# Fitting a minibinder to a site built largely from loops

A protein surface that mixes greasy side chains with charged loops poses a chemical problem. A binder gains by covering the nonpolar parts, but it pays for any polar group that it strips of water and leaves without a partner. Our target, a putative glutathione S-transferase-related transmembrane protein from Acidobacteriaceae, presents such a surface to a 64-residue minibinder.

Target sequence: MSTTQMQYAGAAAELAEEPLSIYISRTFRAPRQRVFEAWTRPEQMLKWRGPEGWEVLEAQSDSRPGGEHRVVVRGTPKPRSEADRPVEVTGASWGTYLDIEPYSLVRFTWRADWAPDEESVVTVRLSDSQDGGTLMDFTHDKFLTPQSAQGHNQGWSSAFNKLTKFLEG

Starting binder: SEEEEKEVAREIINMIMSGADLDDDDEVPVQLKNGKIVIVKMSDFLFTPKSSDDYKELFYAYNR

This is the structural model for those sequences.
Amino acid sequence: MSTTQMQYAGAAAELAEEPLSIYISRTFRAPRQRVFEAWTRPEQMLKWRGPEGWEVLEAQSDSRPGGEHRVVVRGTPKPRSEADRPVEVTGASWGTYLDIEPYSLVRFTWRADWAPDEESVVTVRLSDSQDGGTLMDFTHDKFLTPQSAQGHNQGWSSAFNKLTKFLEG
Amino acid sequence: SEEEEKEVAREIINMIMSGADLDDDDEVPVQLKNGKIVIVKMSDFLFTPKSSDDYKELFYAYNR
């Protein structure tokens, strides 16, 4: 391995990025109630709450402040050796709801069984947009490392592609 | 060092499990706890899991 370069950062990292948090903004052509339900009803989480290419196997949610949530996903990560056979992997995430304001706010803690010492916080804010749509401001912060934030940025971004299809499809 | 290599492996696996799409051509900067940055060429990152549990136990993971 080499340590001769400064951080591997693209042009986006130069735009006043906070390295231990991520922010994603999306507009959906669905009312806030529909978007809020997608975040809080486990039968709907089954349809979108995992990265593209990963299957959501389980979703549980007691969607109230102090309630718990849990999602299990399954994927087949790219082999890292020519001799490797692909291996199916399951991962679980869980946490506790901190704040829920119907149709406008969902905030919860987040842990993953592949990195159990990192507890982070998700904040979803929903507001009206044009033509009856919804603006979602998504924040995930309190990561322990910048690469954890970067990895989750990619995972959530691809999951939101599935959320768009679920809501608009 | 061995500890640095384990820390790097843990962070790369965390990114993969989080949904990052890391191609063999990618070079990934990994910031260690001591602030040092290690650039990982993904074509050099070798990991041979036998099961899902191996991915989860990589926090103390092993060099190729």
């Amino acid at each position: 391995m080499s340590t001769t370069q400064m951080q591997y950062a693209g042009a986006a990292a130069e735009l006043a990025e906070e390295p231990l948090s991520i922010y994603i903004s999306r507009t959906f052509r669905a009312p806030r109630q529909r978007v809020f339900e997608a975040w809080t009803r486990p039968e709907q989480m089954l349809k979108w709450r995992g990265p593209e290419g990963w299957e959501v196997l389980e979703a549980q949610s007691d969607s109230r402040p102090g309630g718990e949530h849990r999602v299990v996903v399954r994927g087949t990560p790219k082999p890292r050796s020519e001799a490797d056979r692909p291996v199916e992997v399951t991962g679980a995430s869980w946490g506790t709801y901190l704040d829920i304001e119907p149709y406008s706010l969902v905030r919860f803690t987040w842990r993953a069984d592949w990195a159990p010492d990192e507890e982070s916080v998700v904040t979803v804010r929903l507001s009206d947009s044009q033509d009856g749509g919804t603006l979602m401001d998504f924040t995930h912060d309190k990561f322990l490392t910048p690469q954890s934030a970067q990895g989750h940025n990619q995972g959530w971004s691809s999951a939101f592609n599935k959320l768009t299809k679920f809501l608009e499809g | 060092s061995e500890e640095e290599e384990k820390e790097v492996a843990r962070e790369i696996i965390n990114m993969i499990m989080s949904g990052a799409d890391l191609d063999d051509d990618d070079e990934v900067p990994v910031q260690l706890k001591n602030g040092k940055i290690v650039i990982v060429k993904m074509s050099d990152f070798l990991f041979t899991p036998k099961s899902s549990d191996d991915y989860k136990e990589l926090f103390y993971a092993y060099n190729r």

All structures and binding effects here are computed estimates that experiments would have to confirm. Each step makes several substitutions in the best design so far, called the reference. Substituted residues always belong to the binder, and the partners they contact belong to the target.

## The binder's helices and the loops between them

We begin with E11S/S52E. In the first helix, Glu11 hydrogen-bonds to the target's Thr145 and Gln147; in the second, Ser52 rests on Val89 and bonds to the backbone of Thr90. As a result of the pair, predicted affinity rises, and this becomes the reference. Ser11 keeps the Gln147 bond, while Glu52 retains the old contacts and adds a bond to Thr90. Its longer reach may help, though the whole binder also shifts.

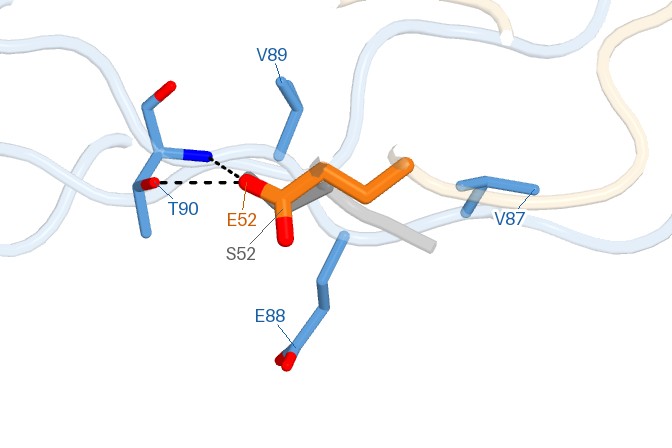
S52E near the target's Val89 and Thr90, with the old side chain gray, the new one orange and target residues blue. These views use one predicted model apiece and draw its polar contacts as dashes; the text follows the consensus of the predictions, so the two can differ.

Next is L46D/T48N/F59R. Loop residue Leu46 has no steady partner, Thr48 lies against Asp84, and Phe59 in the second helix covers Trp114. According to the prediction, the variant binds worse than the reference. Asn48 only grazes Asp84. Arg59 forms a salt bridge to Asp113, but the binder's Lys56 loses its own, along with its Thr90 bond, so the new charge may merely displace an existing partner.

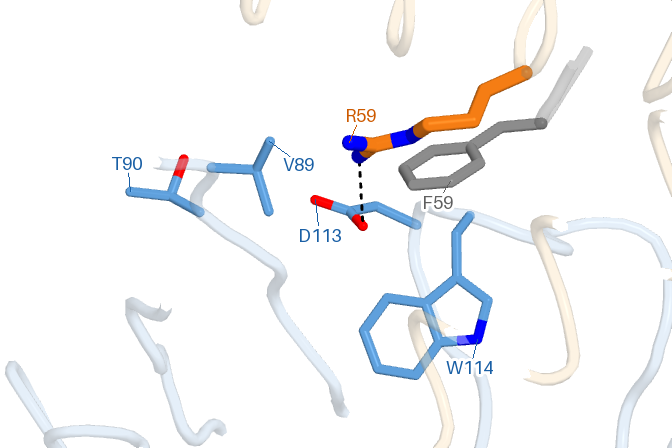
F59R beside the target's Asp113 and Trp114.

In D21Q/Q31L/T48H, loop residue Asp21 and first-strand Gln31 make backbone hydrogen bonds to Gln154 and Gln147 respectively, while Thr48 touches Asp84. For this binder, the trio is predicted to help binding, and it is carried forward. Both backbone bonds survive a shift in pose, Leu31 packs against the target's Leu15 and Pro146, and His48 hydrogen-bonds to Asp84. Either addition could contribute.

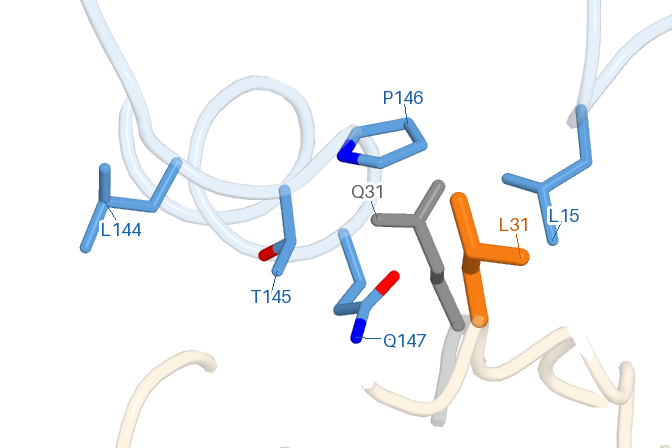
Q31L with the target's Leu15, Pro146 and Gln147.

## The surface around Trp114 and Val89

S18V/L22Y/P49L/Y55I follows. First-helix Ser18 sits against Gly151 and bonds to Trp114 and His152, and second-helix Tyr55 covers Pro77, Val87 and Val89. Loop residues Leu22 and Pro49 just brush Arg80 and Val87. Once these substitutions are in, expected affinity is much lower, and no reliable complex emerges. A branched valine may crowd Gly151, or isoleucine may fail to replace the broad tyrosine ring.

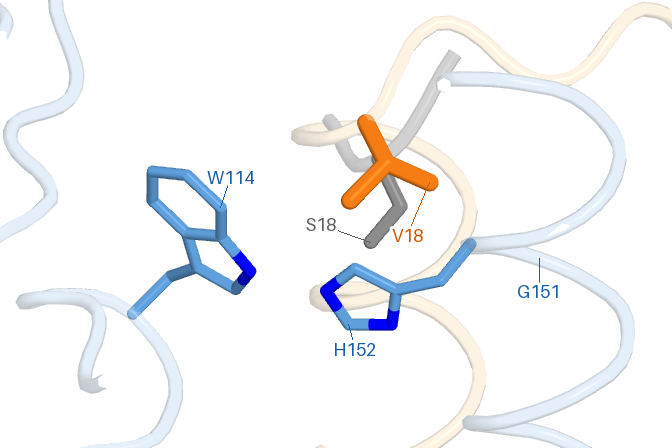
S18V facing the target's Trp114, Gly151 and His152.

M17Y/D24Y replaces first-helix Met17, nestled among Trp54, Val89 and Trp114, and loop residue Asp24, which pairs with Arg80. Predicted binding heads sharply downward, leaving no convincing pose. Tyrosine cannot form the salt bridge at 24, and at 17 it may push a hydroxyl into nonpolar surroundings.

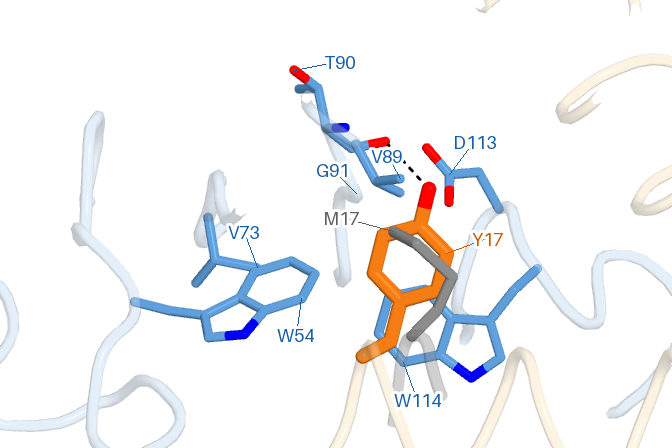
M17Y among the target's Trp54, Val89 and Trp114.

M17E/V30T/P49A changes the same methionine, plus Val30, which skims the target's Leu15 and Gln147, and Pro49 at the edge of Val87. The computed result is far weaker binding, with the binder's placement uncertain. Burying a carboxylate between tryptophans is the likeliest cost.

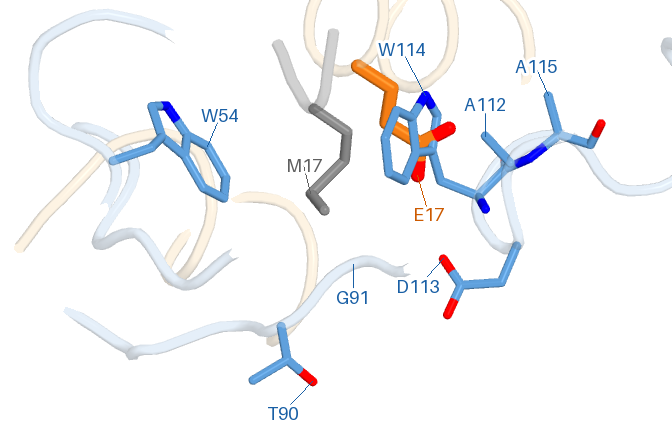
M17E laid onto the reference pose, near the target's Trp54 and Trp114.

## The binder's strands and their neighbors

In I37L/F47H/S51F, second-strand Ile37 packs against the target's Ala12 and Leu15. Phe47 lightly touches Arg80 and Asp84, and Ser51 grazes Val87. With these changes, much predicted affinity is lost. The binder shifts, Leu37 settles on Ala11 and Ala12, and Phe51 finds no steady partner. The binder's Asp24 and His48 lose hold of Arg80 and Asp84, which may explain the drop.

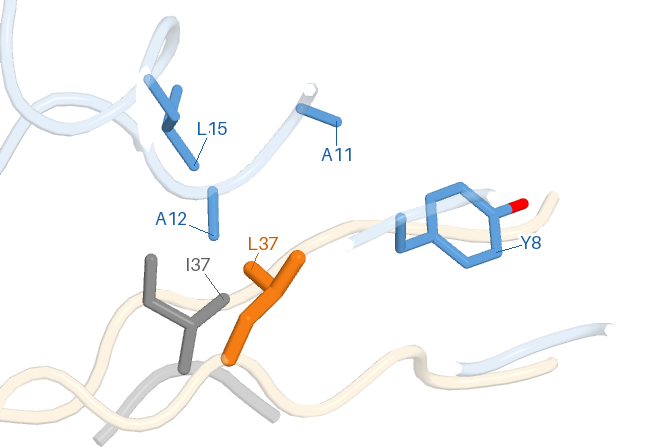
I37L alongside the target's Tyr8, Ala11, Ala12 and Leu15.

P29N/I37V/I39W stays on the strands, where Pro29 touches the target's Leu15, Ile37 touches Ala12 and Leu15, and Ile39 touches Tyr8. The variant is predicted to bind less well than the reference. Val37 keeps its partners, Trp39 moves to Gln7, and Asn29 gains a backbone bond to Gln147. However, the binder's Ser11 loses its Gln147 bond and Met15 leaves Gly151, apparently a poor trade.

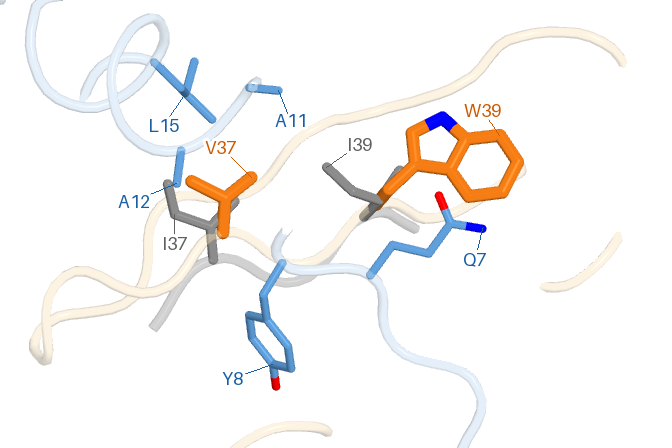
I37V and I39W near the target's Gln7, Tyr8, Ala12 and Leu15.

## Along the first helix and beyond

M15A/M17H/V30I alters Met15, which lies across Gln147 and Gly151, Met17 in its tryptophan pocket, and the lightly engaged Val30. The combination is expected to hinder binding badly, and it yields no dependable pose. Alanine removes most of one packing side chain and histidine makes another polar; either could be responsible.

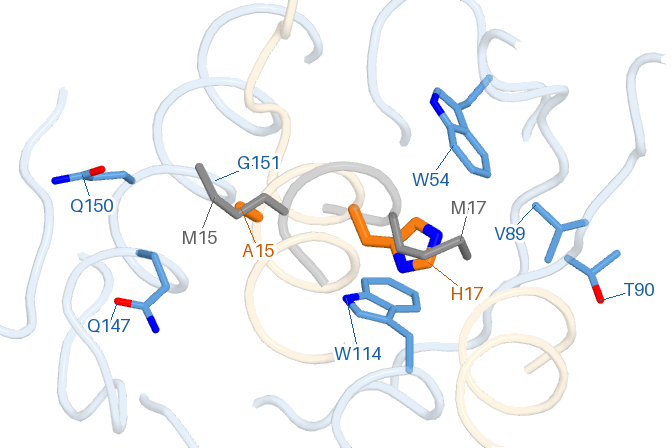
M17H and M15A laid onto the reference pose, with the target's Trp54, Trp114, Gln147 and Gly151.

In A20S/L22V/I39W, loop residue Ala20 touches Gln154, Leu22 skims Arg80, and Ile39 meets Tyr8. With all three replaced, predicted affinity is far lower and the docking is unresolved. These modest contacts do not explain it, particularly as Trp39 allowed a defined complex earlier.

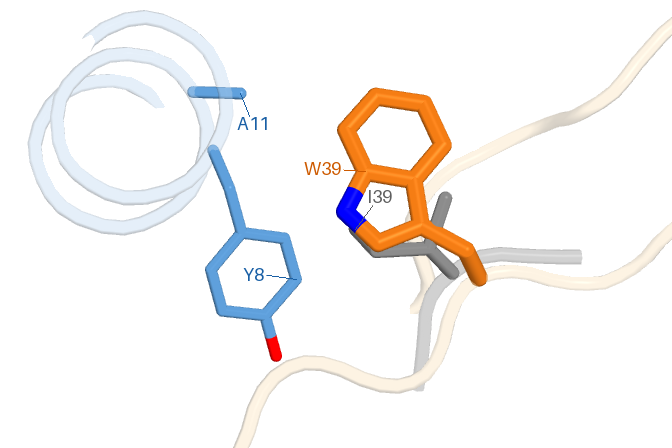
I39W laid onto the reference pose, beside the target's Tyr8 and Ala11.

I16Y/P49L/F59V changes Ile16, which rests on Pro77, Pro49 near Val87, and Phe59, here against Asp113 and Trp114. The direction of predicted binding is steeply down, with no trustworthy arrangement. Tyrosine may fit poorly against Pro77, and valine may be too short to cover Trp114.

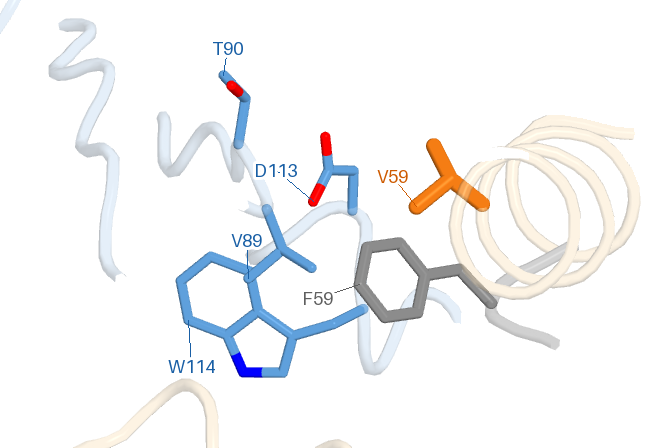
F59V next to the target's Asp113 and Trp114.

S18A/L31Q/H48E takes away Ser18's hydroxyl, which bonds to Trp114 and His152, Leu31's side chain on Leu15 and Pro146, and His48's ring on Asp84. Computed binding is essentially unaltered, and the reference stays. Ala18 still fits against Gly151 and His152, Gln31 keeps Pro146 and the backbone bond, and Glu48 barely reaches Ser81. Small size may matter more at 18 than hydrogen bonding.

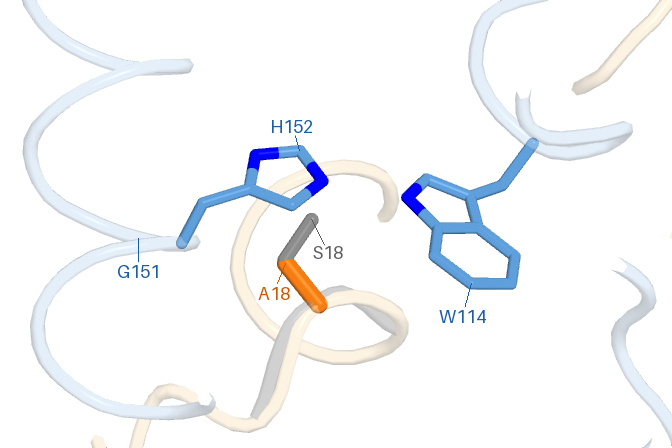
S18A against the target's Trp114, Gly151 and His152.

M15Q/L31T addresses both Met15, on Gln147 and Gly151, and Leu31, on the target's Leu15 and Pro146. As a result, predicted affinity falls a long way. Thr31 keeps Pro146 and the backbone bond, but Gln15 only brushes Gln150, and the binder's Ser11 lets go of Gln147. Since position 31 has accepted a polar residue before, losing the methionine seems the likelier cause.

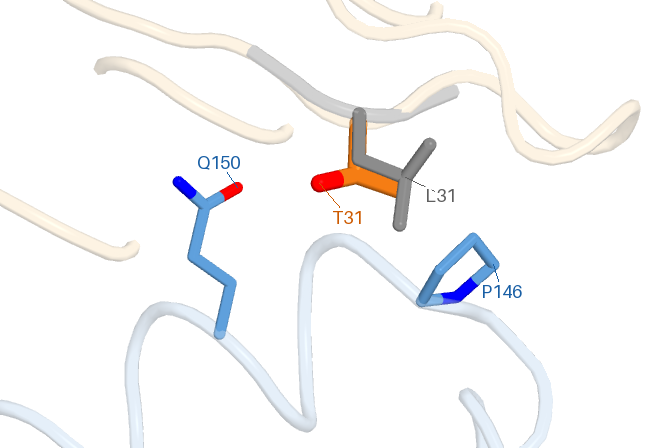
L31T near the target's Pro146 and Gln150, with the old binder laid onto the new pose.

Now comes N14Q/M17F/V30I/L46D. Asn14 bonds to Trp114 and Ser148, Met17 contacts Trp54, Val89 and Trp114, Val30 skims Leu15 and Gln147, and Leu46 has no steady partner. According to the prediction, this variant binds better, and it becomes the reference. Gln14 bonds to the backbone of Trp114, Phe17 keeps the methionine's partners, Ile30 packs on Gln147, and Asp46 remains free. A ring with no polar atoms plausibly suits the pocket at 17, although no substitution is tested alone.

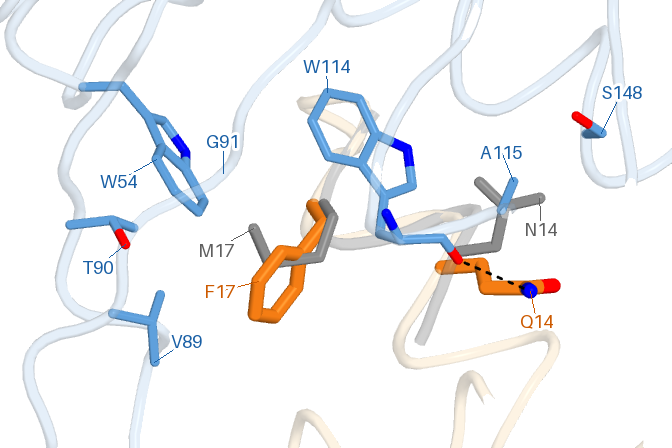
M17F and N14Q with the target's Trp54, Val89, Trp114 and Ser148.

## The helical faces and the binder's tail

S18Q/Y55N/Y62R replaces Ser18 beside Gly151 and His152, Tyr55 over Pro77, Val87 and Val89, and tail residue Tyr62, which has no lasting contact. For this binder, the set is predicted to be very damaging, and no clear pose remains. Glutamine may be too large at 18, while asparagine would leave the nonpolar patch poorly covered.

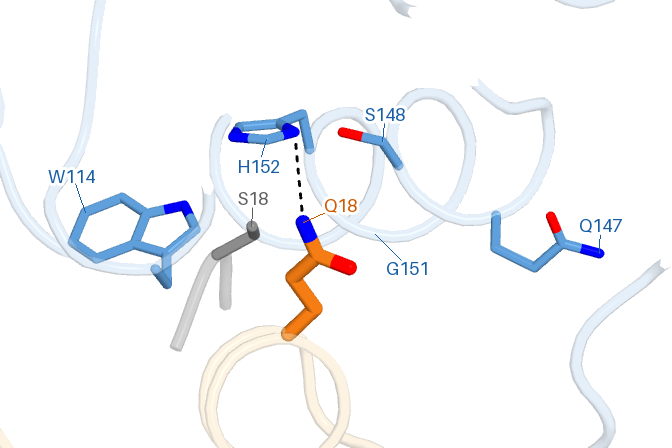
S18Q near the target's Trp114, Gly151 and His152.

F45L/H48E/F59M removes the rings of Phe45 on Arg80, His48 on Asp84 and Phe59 on Trp114. Once they are gone, expected affinity is much lower, without a credible complex. Glu48 appeared earlier in a neutral step, so suspicion falls on the phenylalanines, whose flat faces suit arginine and tryptophan.

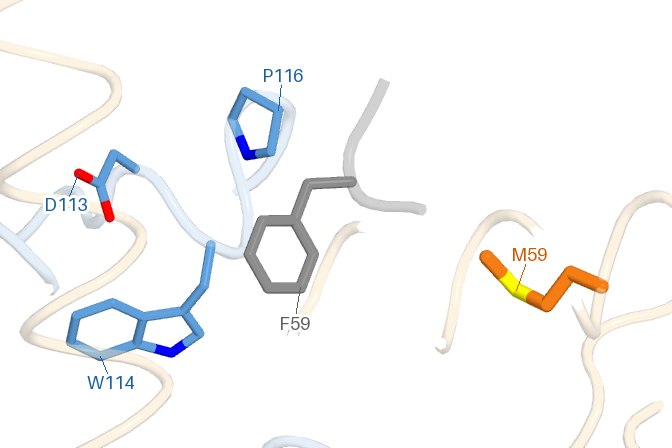
F59M laid onto the reference pose, with the target's Asp113, Trp114 and Pro116.

In S11G/F17I/Q21F, Ser11 bonds to Gln147, Phe17 occupies the tryptophan pocket, and Gln21 makes a backbone bond to Gln154. Predicted binding moves strongly downward. Gly11 and Phe21 have no steady partners, Ile17 reaches only Trp114, and the binder's Gln14 and Ser18 lose bonds too. Being nonpolar may not be enough at 17 without the reach to span the pocket.

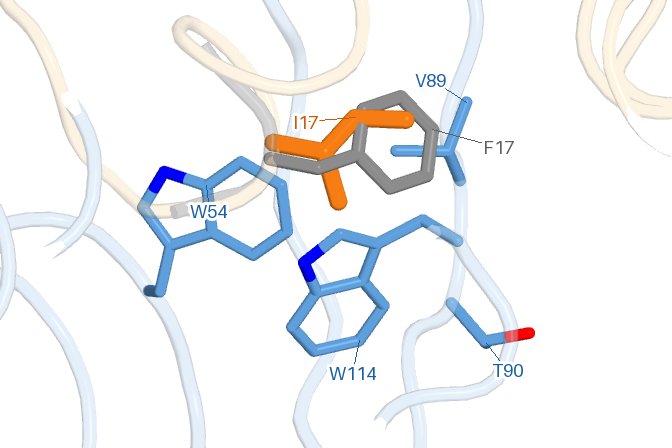
F17I among the target's Trp54, Val89 and Trp114.

F17E/Y62E puts acids in place of Phe17, on Trp54, Val89 and Trp114, and the unengaged Tyr62. The computation gives far weaker binding. Glu17 touches only Trp114, Glu62 finds no partner, and the binder's Tyr60 leaves Pro116. As before, a charge seems ill suited to the pocket.

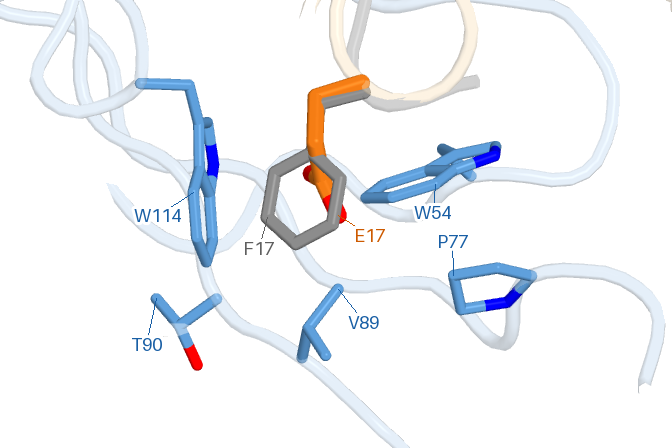
F17E with the target's Trp54, Pro77, Val89 and Trp114.

I16N/Y62L changes Ile16, on Pro77, and the same tail tyrosine. Predicted affinity drops heavily, and the pose is undetermined. Asparagine is a poor match for a proline ring and less comfortable in a helix. Still, every change at 62 accompanies a large loss, so that tyrosine may have a role the contacts do not show.

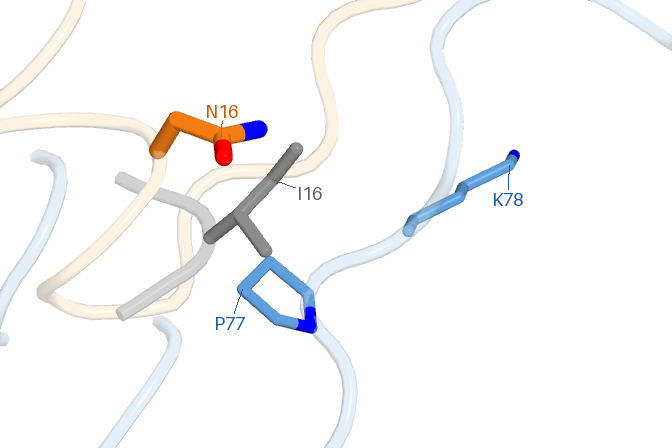
I16N beside the target's Pro77 and Lys78.

## What this target wants from a binder

The best design combines E11S/S52E, D21Q/Q31L/T48H and N14Q/M17F/V30I/L46D. It is predicted to bind far better than the start, with a confidently modelled interface.

Final binder: SEEEEKEVARSIIQMIFSGAQLDDDDEVPILLKNGKIVIVKMSDFDFHPKSEDDYKELFYAYNR

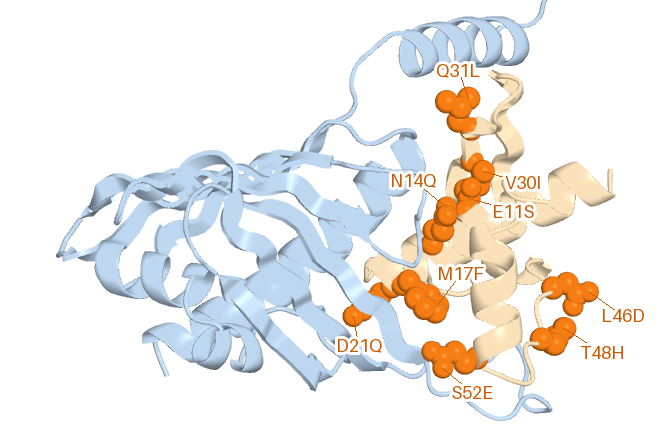
The final complex, with the target pale blue, the binder pale orange and side chains that differ from the start as orange spheres.

Because substitutions come in groups, the preferences at each position are inferences. The predictions favor a first helix with phenylalanine, or otherwise methionine, at 17 to span the target's Trp54, Val89 and Trp114. Around it they favor methionine at 15 along Gln147 and Gly151, isoleucine at 16 on Pro77, and a small residue at 18. Aromatic rings at binder positions 45, 55 and 59 cover the target's Arg80, Val89 and Trp114 respectively.

Polar contacts complete the favored interface: the binder's Ser11 to Gln147, Gln14 to the Trp114 backbone, Asp24 to Arg80 and Glu52 to Thr90. Leu31 and His48 fit well but appear replaceable. The predictions argue against polar or short branched side chains at 17, bulk at 18, trimming the rings at 55 and 59, and new contacts that cost the first helix its hold on the target.